# Side-chain replacements in a minibinder against a Halalkalicoccus protein

This site asked a binder to cover exposed proline, isoleucine and aromatic side chains while accommodating the arginines and acids scattered among them. The target was a resolvase/invertase-type recombinase catalytic domain-containing protein from Halalkalicoccus. No binder here was made or assayed; structures and outcomes alike were computed.

Target sequence: MTTSNASHRIVVYLRASASLPARERQREVIERVERLERQGRIAGLRVRHWDDRVVVENGADGTVETFEAFKARAAEIGHTIEPFFQEHERADAREIVFPIICIAVHSGDELVRVFPCRDETAAYSVWDCLTALETDGELVGLAD

Starting 94-residue minibinder: SLSEDFSEFASKKADTEFQEFLELGAELRSIEDLKKAEEQKEILLKHKNDPKAIQYLKENLAKYGVDLSKSGKKDFSIEELHDAFIEHLKKKLQ

Backbone model:
Amino acid sequence: MTTSNASHRIVVYLRASASLPARERQREVIERVERLERQGRIAGLRVRHWDDRVVVENGADGTVETFEAFKARAAEIGHTIEPFFQEHERADAREIVFPIICIAVHSGDELVRVFPCRDETAAYSVWDCLTALETDGELVGLAD
Amino acid sequence: SLSEDFSEFASKKADTEFQEFLELGAELRSIEDLKKAEEQKEILLKHKNDPKAIQYLKENLAKYGVDLSKSGKKDFSIEELHDAFIEHLKKKLQ
């Protein structure tokens, strides 16, 4: 018996300053997840925005906490979120670069998956995530 | 310094444009997406005289699976890097 995606909540993160081609892809993702929610194929949808990067000099930032959670969850299942997210260290600051689109899948309060991501052999895109949700397929890397 | 501020601003803009170019191409789904990636060449060319931008794009192409070693070259222009990524994407569509 496969786990139903109808119980999952989706958070879509969009880069606030994006070119026209990038905004067109953002629109398509939003339209598809909104359709999934209307169809009852997911339990909920939230849309958030982030800048293309954040520079952190003096402590915690909510977007940094989000990045760290995404990185940690990917690592738990043998994945990485680089190069889609990038982290750079400077002498007195961290710089984190965010993708144009990221989809985070939650079950209850638990982060289950982040897209895009990759392992040693393949990249798993936001489109792969959408296809899985639309076909009630298994999300790549989910535990049985 | 003001000089450092302007240089950092220019490099940050180039990095953002290059990252967007690579992300859009990496999620290639159709010939229309390929045509849009080809059209971005002019945007990338704005940075042709910025060696830090060229190095950034070169390093990130490798992360996206582009094999530059076949050319036998060590130094690349923005044009060559863009074209290498386009050729990589064409192979993915086939």

The binder's first helix supplied most of the starting contacts, joined by the following loop and helices 2 and 3. Each round made one replacement in the incumbent, the best design up to that point.

1. D33Y replaced a helix 2 aspartate that formed a salt bridge with target Arg25. The variant was predicted to be a far worse binder than the incumbent. It had no reliable placement on the target, so lost charge and added bulk both remained possible causes.

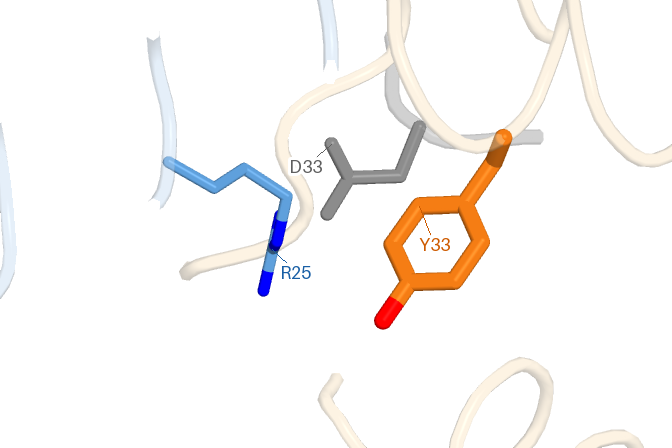
D33Y beside target Arg25, with the old side chain gray, the new one orange and target residues blue. These views use one predicted model apiece and draw its polar contacts as dashes; some don't hold up in repeat predictions, and the text doesn't count them.

2. K63F replaced a helix 3 lysine that rested against target Pro83. In the model, the variant engaged the target far less strongly than the incumbent did. Its docking was uncertain; a rigid ring may have fitted poorly where a flexible chain had lain.

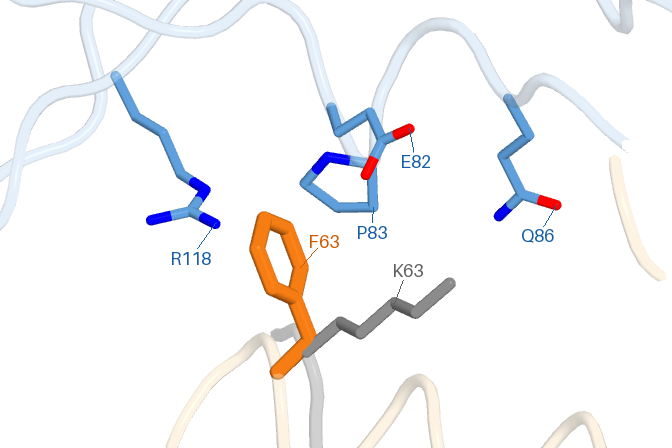
K63F laid onto the earlier pose, near target Glu82, Pro83 and Gln86.

3. E23N changed a helix 1 glutamate that paired with target Arg15, lay against Pro99 and Ile100, and hydrogen-bonded to the Ile100 backbone. The prediction was a large regression from the incumbent. No dependable complex emerged, perhaps because the shorter, neutral asparagine could not maintain the hold on that target loop.

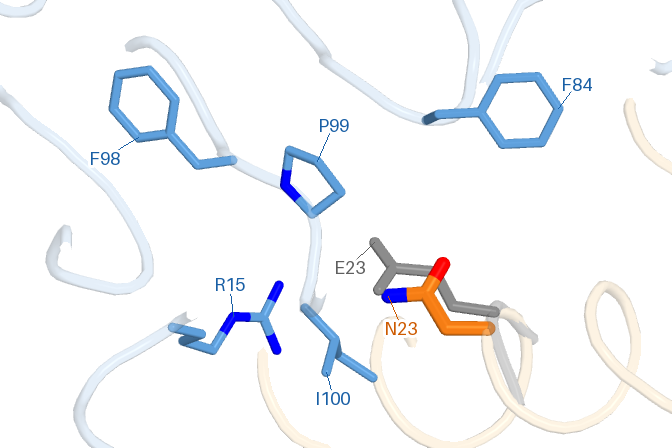
E23N laid onto the earlier pose, near target Arg15, Pro99 and Ile100.

4. E20A changed a helix 1 glutamate that hydrogen-bonded to the side chain and backbone of target Ser19 and contacted Ala22 and Ile100. Introducing it gave much looser predicted binding. The binder's position was unresolved, plausibly because a methyl group could supply neither hydrogen bond.

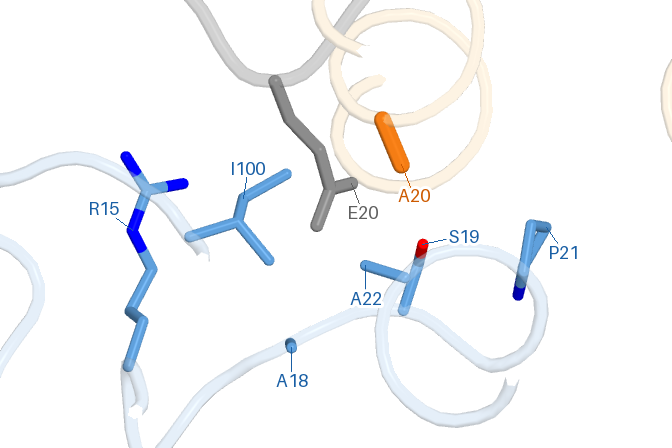
E20A with target Ser19, Ala22 and Ile100.

5. E27K reversed the charge of a helix 1 residue that touched target Ser125 and hydrogen-bonded to Trp127. It left the binder with a far weaker expected grip. No convincing arrangement was found. Lysine cannot accept a hydrogen bond through its charged amine, and nearby target Arg25 may have repelled it.

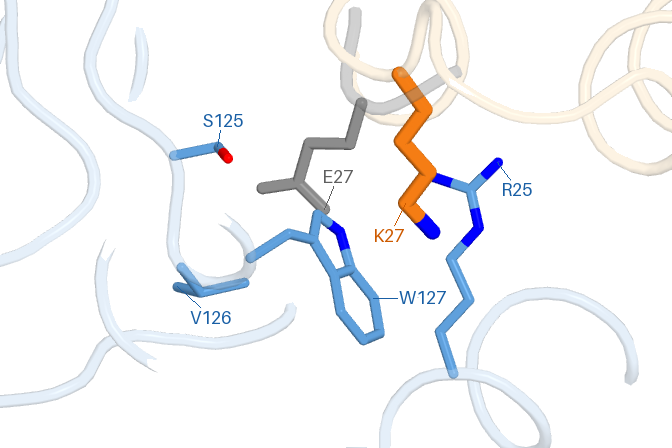
E27K laid onto the earlier pose, near target Arg25, Ser125 and Trp127.

6. R29Y replaced a loop arginine that bridged to target Glu28 and leaned on Trp127, close to the like charges of Arg25 and Arg32. Relative to the incumbent, it made a poorer predicted binder. The new contacts were indeterminate, but losing the salt bridge may have outweighed any relief from repulsion.

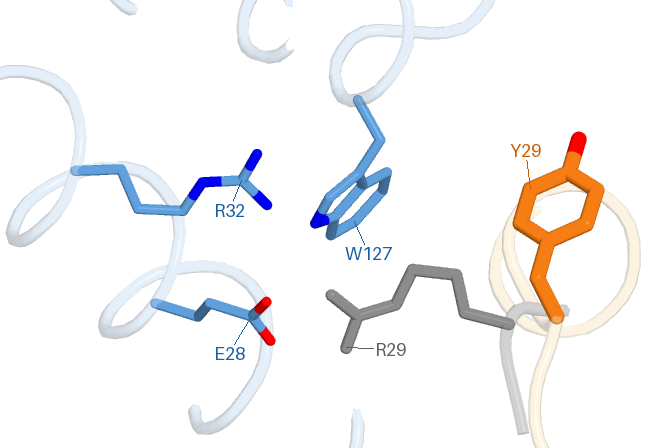
R29Y with target Glu28, Arg32 and Trp127.

7. L24I altered a helix 1 leucine nestled among target Pro21, Ala22, Arg25 and Ile100, with its backbone hydrogen-bonded to Arg25. The variant was computed to be a far worse binder than the incumbent, still the starting design. It could not be placed with confidence. Since these side chains are isomers, shape probably mattered beyond hydrophobicity.

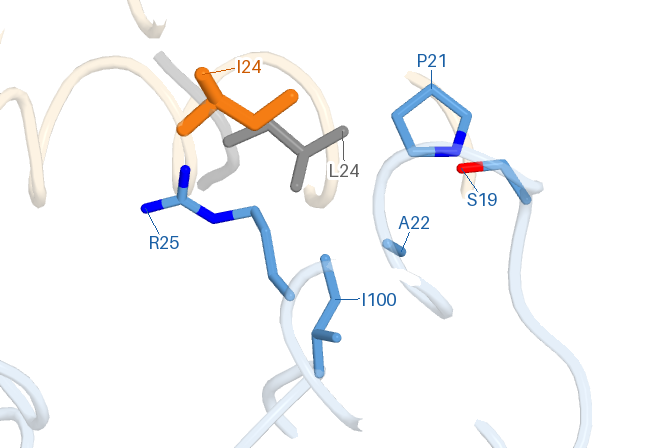
L24I among target Pro21, Ala22, Arg25 and Ile100.

8. D15E lengthened a helix 1 acid that only grazed target Arg53. The variant was predicted to engage the target more strongly than the incumbent did, and was carried forward. Glu15 formed a salt bridge with Arg53, despite approaching target Glu95. Binder Lys12 also paired with Glu95, while binder Glu23 lost its bridge to target Arg15. Fuller contact with the target's strands probably accounted for the gain.

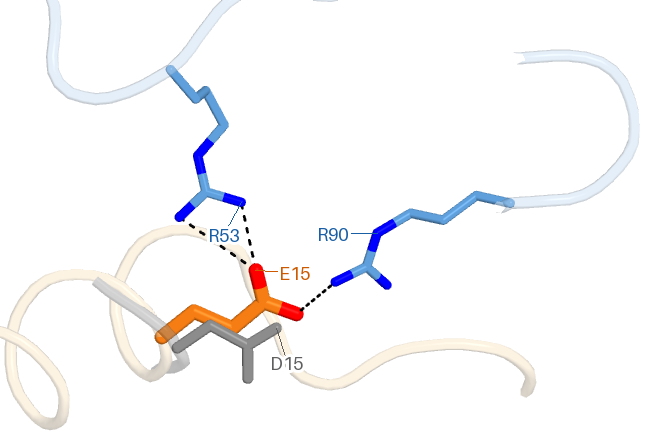
D15E with target Arg53 and Arg90.

9. E27V replaced the glutamate that now both hydrogen-bonded to and lay against target Trp127. The computed result was a large regression from the incumbent. No trustworthy pose remained. Together with the lysine result, this suggested a need for an acid or hydrogen-bond acceptor, though valine is also a poor helix former.

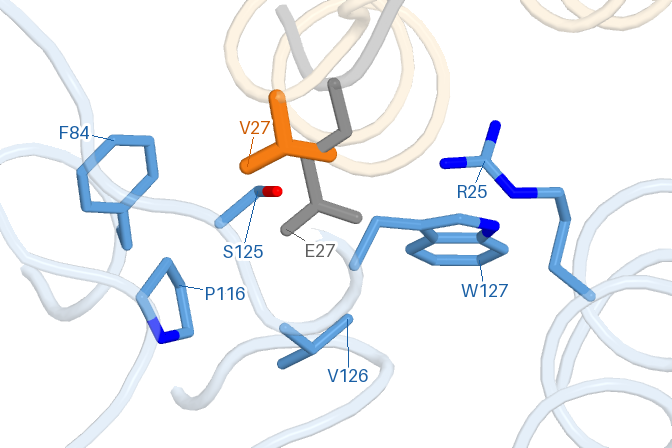
E27V with target Arg25, Ser125, Val126 and Trp127.

10. L28A trimmed a loop leucine that had no consistent contact with the target. Introducing it gave tighter predicted binding, and it was kept. Ala28 only brushed target Arg25, while binder Glu27 now hydrogen-bonded to target Trp127 through its backbone instead of its side chain. The loop may have settled more comfortably, but direct contacts did not explain the gain.

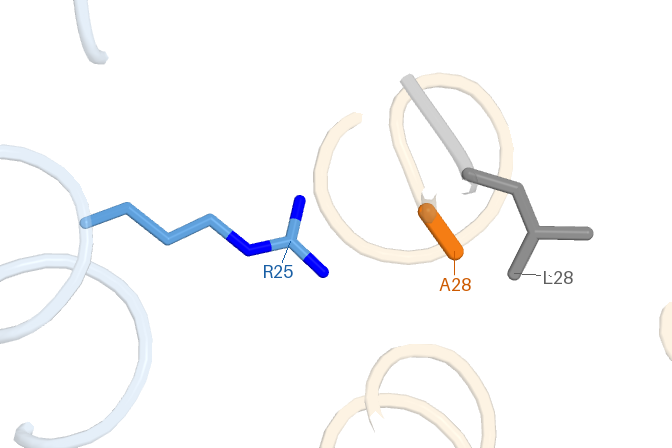
L28A beside target Arg25.

11. L24F enlarged the leucine seated among target Pro21, Ala22, Arg25 and Ile100. The resulting binder was expected to hold the target far less tightly. Phenylalanine touched the same residues, but the backbone bond to Arg25 disappeared and the binder shifted. Binder Glu27 and Arg29 gained polar contacts, while Lys12 lost its bonds to target Arg53 and Glu95. As with isoleucine, the likely problem was fit.

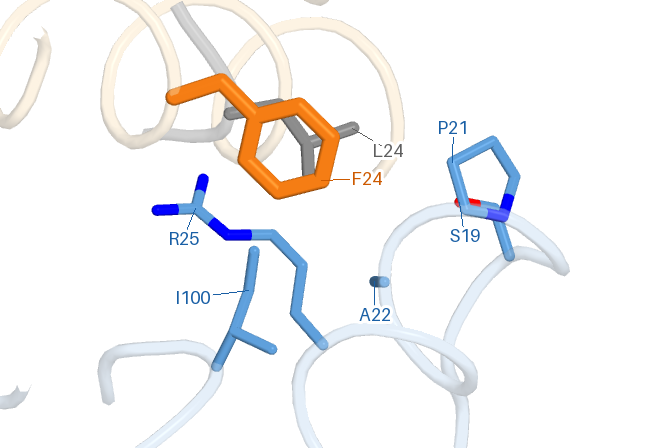
L24F among target Pro21, Ala22, Arg25 and Ile100.

12. R29T shortened the loop arginine that spanned target Glu28 and Trp127. Relative to the incumbent, it made a far poorer binder in the model. Threonine scarcely reached Trp127 and formed no salt bridge. Binder Lys12 and Leu24 lost contact with target Arg53 and Pro21, respectively, although binder Glu20 paired with target Arg15. Both replacements here suggested that arginine's combination of reach and charge mattered.

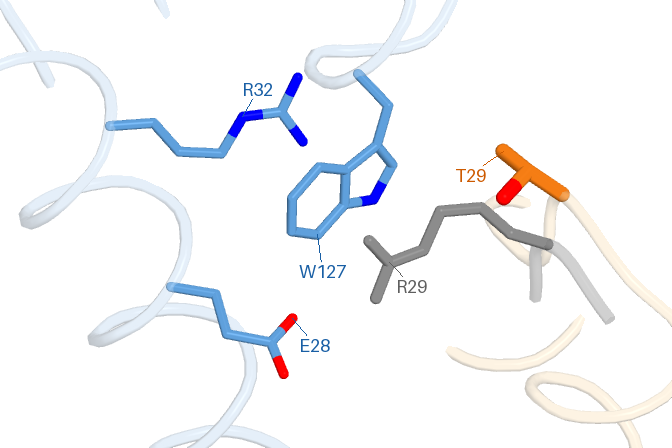
R29T with target Glu28, Arg32 and Trp127.

13. K12I replaced a helix 1 lysine that paired with target Glu95 and met Arg53 through packing and a backbone hydrogen bond. The variant was predicted to be a worse binder than the incumbent. Isoleucine merely skimmed target Arg53, Arg90 and Glu95. A new bridge from binder Lys63 to target Glu82 apparently did not compensate.

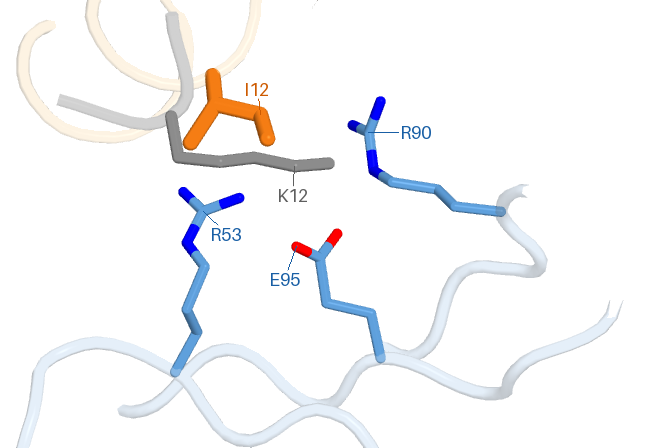
K12I with target Arg53, Arg90 and Glu95.

14. Q40Y changed a helix 2 glutamine in faint contact with target Ser19 and Pro21. The modelled variant engaged the target far less strongly than the incumbent did. Tyrosine hardly touched target Pro21 and Ala22. Binder Gln19 left target Val97 and binder Tyr56 lost its hydrogen bond to target Gln86, while binder Glu20 paired with target Arg15. The ring may have disturbed the wider fit.

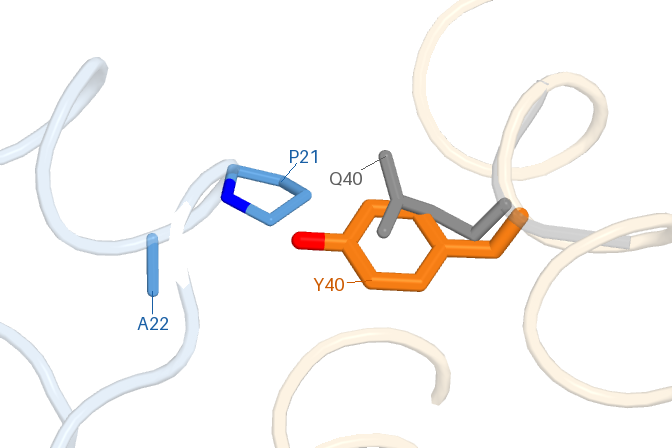
Q40Y near target Pro21 and Ala22, with the old binder laid onto the new pose.

15. Q19S shortened a helix 1 glutamine that by now hydrogen-bonded to target Arg15 and contacted Val97. The prediction was an improvement on the incumbent, and the replacement was retained. Serine kept the Arg15 bond. New hydrogen bonds joined the backbone of binder Thr16 to target Arg15, and binder Glu23 to the backbone of target Ile101. The smaller residue probably let the helix sit closer.

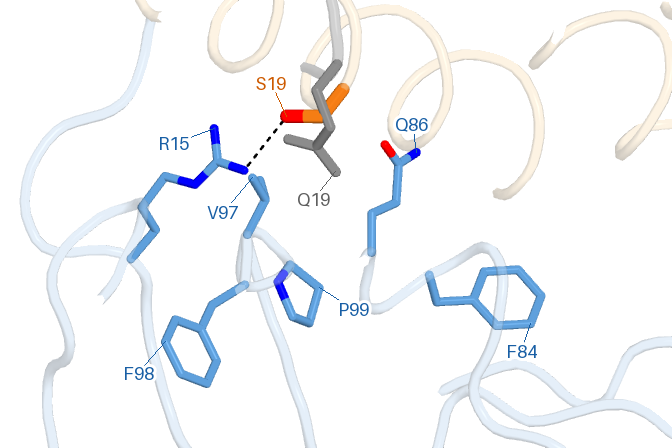
Q19S with target Arg15, Gln86 and Val97.

16. Q40F replaced the same helix 2 glutamine at the fringe of target Ser19 and Pro21. Introducing it gave looser computed binding. Phenylalanine only grazed that serine. Both aromatic replacements therefore seemed unsuitable here, although these sparse contacts did not show why.

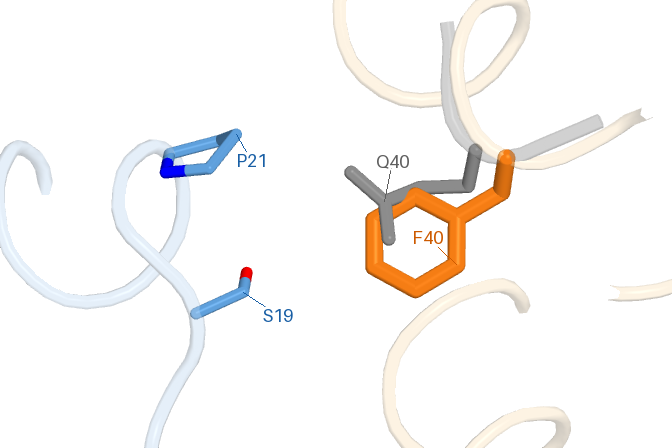
Q40F with target Ser19 and Pro21.

17. I43K put a charge at a helix 2 position with no persistent target contact. It left predicted binding about as tight, and the incumbent stayed. Lysine brushed target Ser19, binder Tyr64 met target Phe84, and target Arg25 lost both its bridge to binder Asp33 and its proximity to binder Arg29. These changes may have cancelled out.

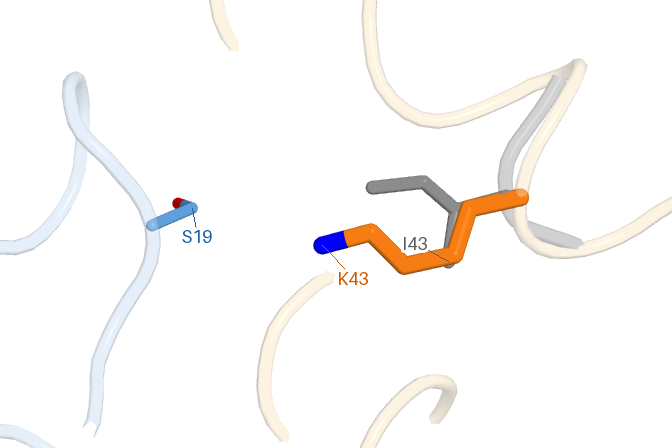
I43K beside target Ser19.

18. E15L replaced the glutamate that now bridged to target Arg53 and Arg90 near the like-charged Glu95. Relative to the incumbent, it made a roughly equivalent predicted binder and was not adopted. Leucine packed against target Val97, while binder Lys12 and Thr16 lost hydrogen bonds to Arg53, and Lys12 its bridge to Glu95. Nonpolar contact and reduced repulsion plausibly offset the lost polar bonds.

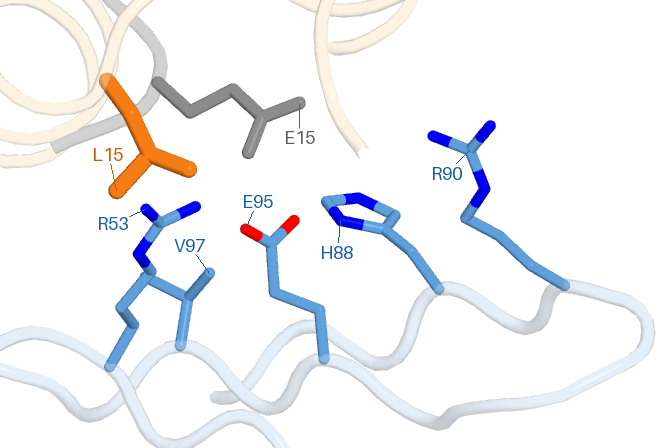
E15L with target Arg53, Arg90, Glu95 and Val97.

The best design was D15E/Q19S/L28A, with a confidently modelled interface and far better predicted binding than the start.

Final sequence: SLSEDFSEFASKKAETEFSEFLELGAEARSIEDLKKAEEQKEILLKHKNDPKAIQYLKENLAKYGVDLSKSGKKDFSIEELHDAFIEHLKKKLQ

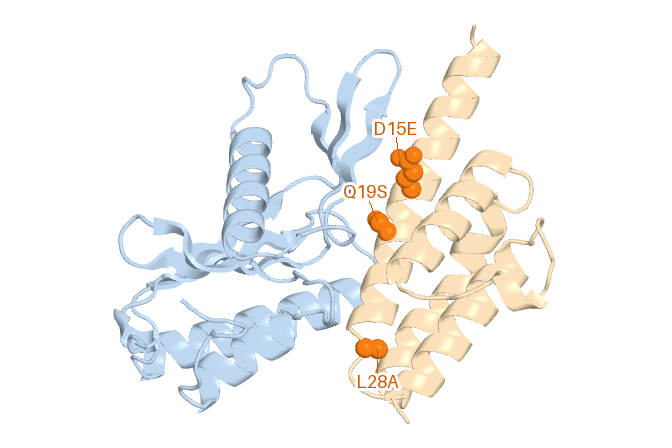
The final complex, with the target pale blue, the binder pale orange and the D15E/Q19S/L28A side chains as orange spheres.

The predictions favored an interface carried by binder helix 1: Glu20 hydrogen-bonding to target Ser19, Glu23 reaching the target backbone at Ile100 and Ile101, and Leu24 fitting the patch around target Pro21 and Ile100. Glutamate also fared best at binder position 27, although its final bond to target Trp127 came from the backbone. Small residues were preferred at binder positions 19 and 28, and position 15 accepted either glutamate for the target's arginines or leucine for its Val97.

Around that core, the predictions favored long, positive side chains at binder positions 12 and 29, facing target Glu95 and Glu28, along with binder Asp33 near target Arg25 and binder Lys63 against target Pro83. They argued against shortening binder Glu20 or Glu23, placing lysine at 27, using the β-branched residues tried at 12, 24, 27 and 29, or adding aromatic rings at 24, 29, 33, 40 and 63.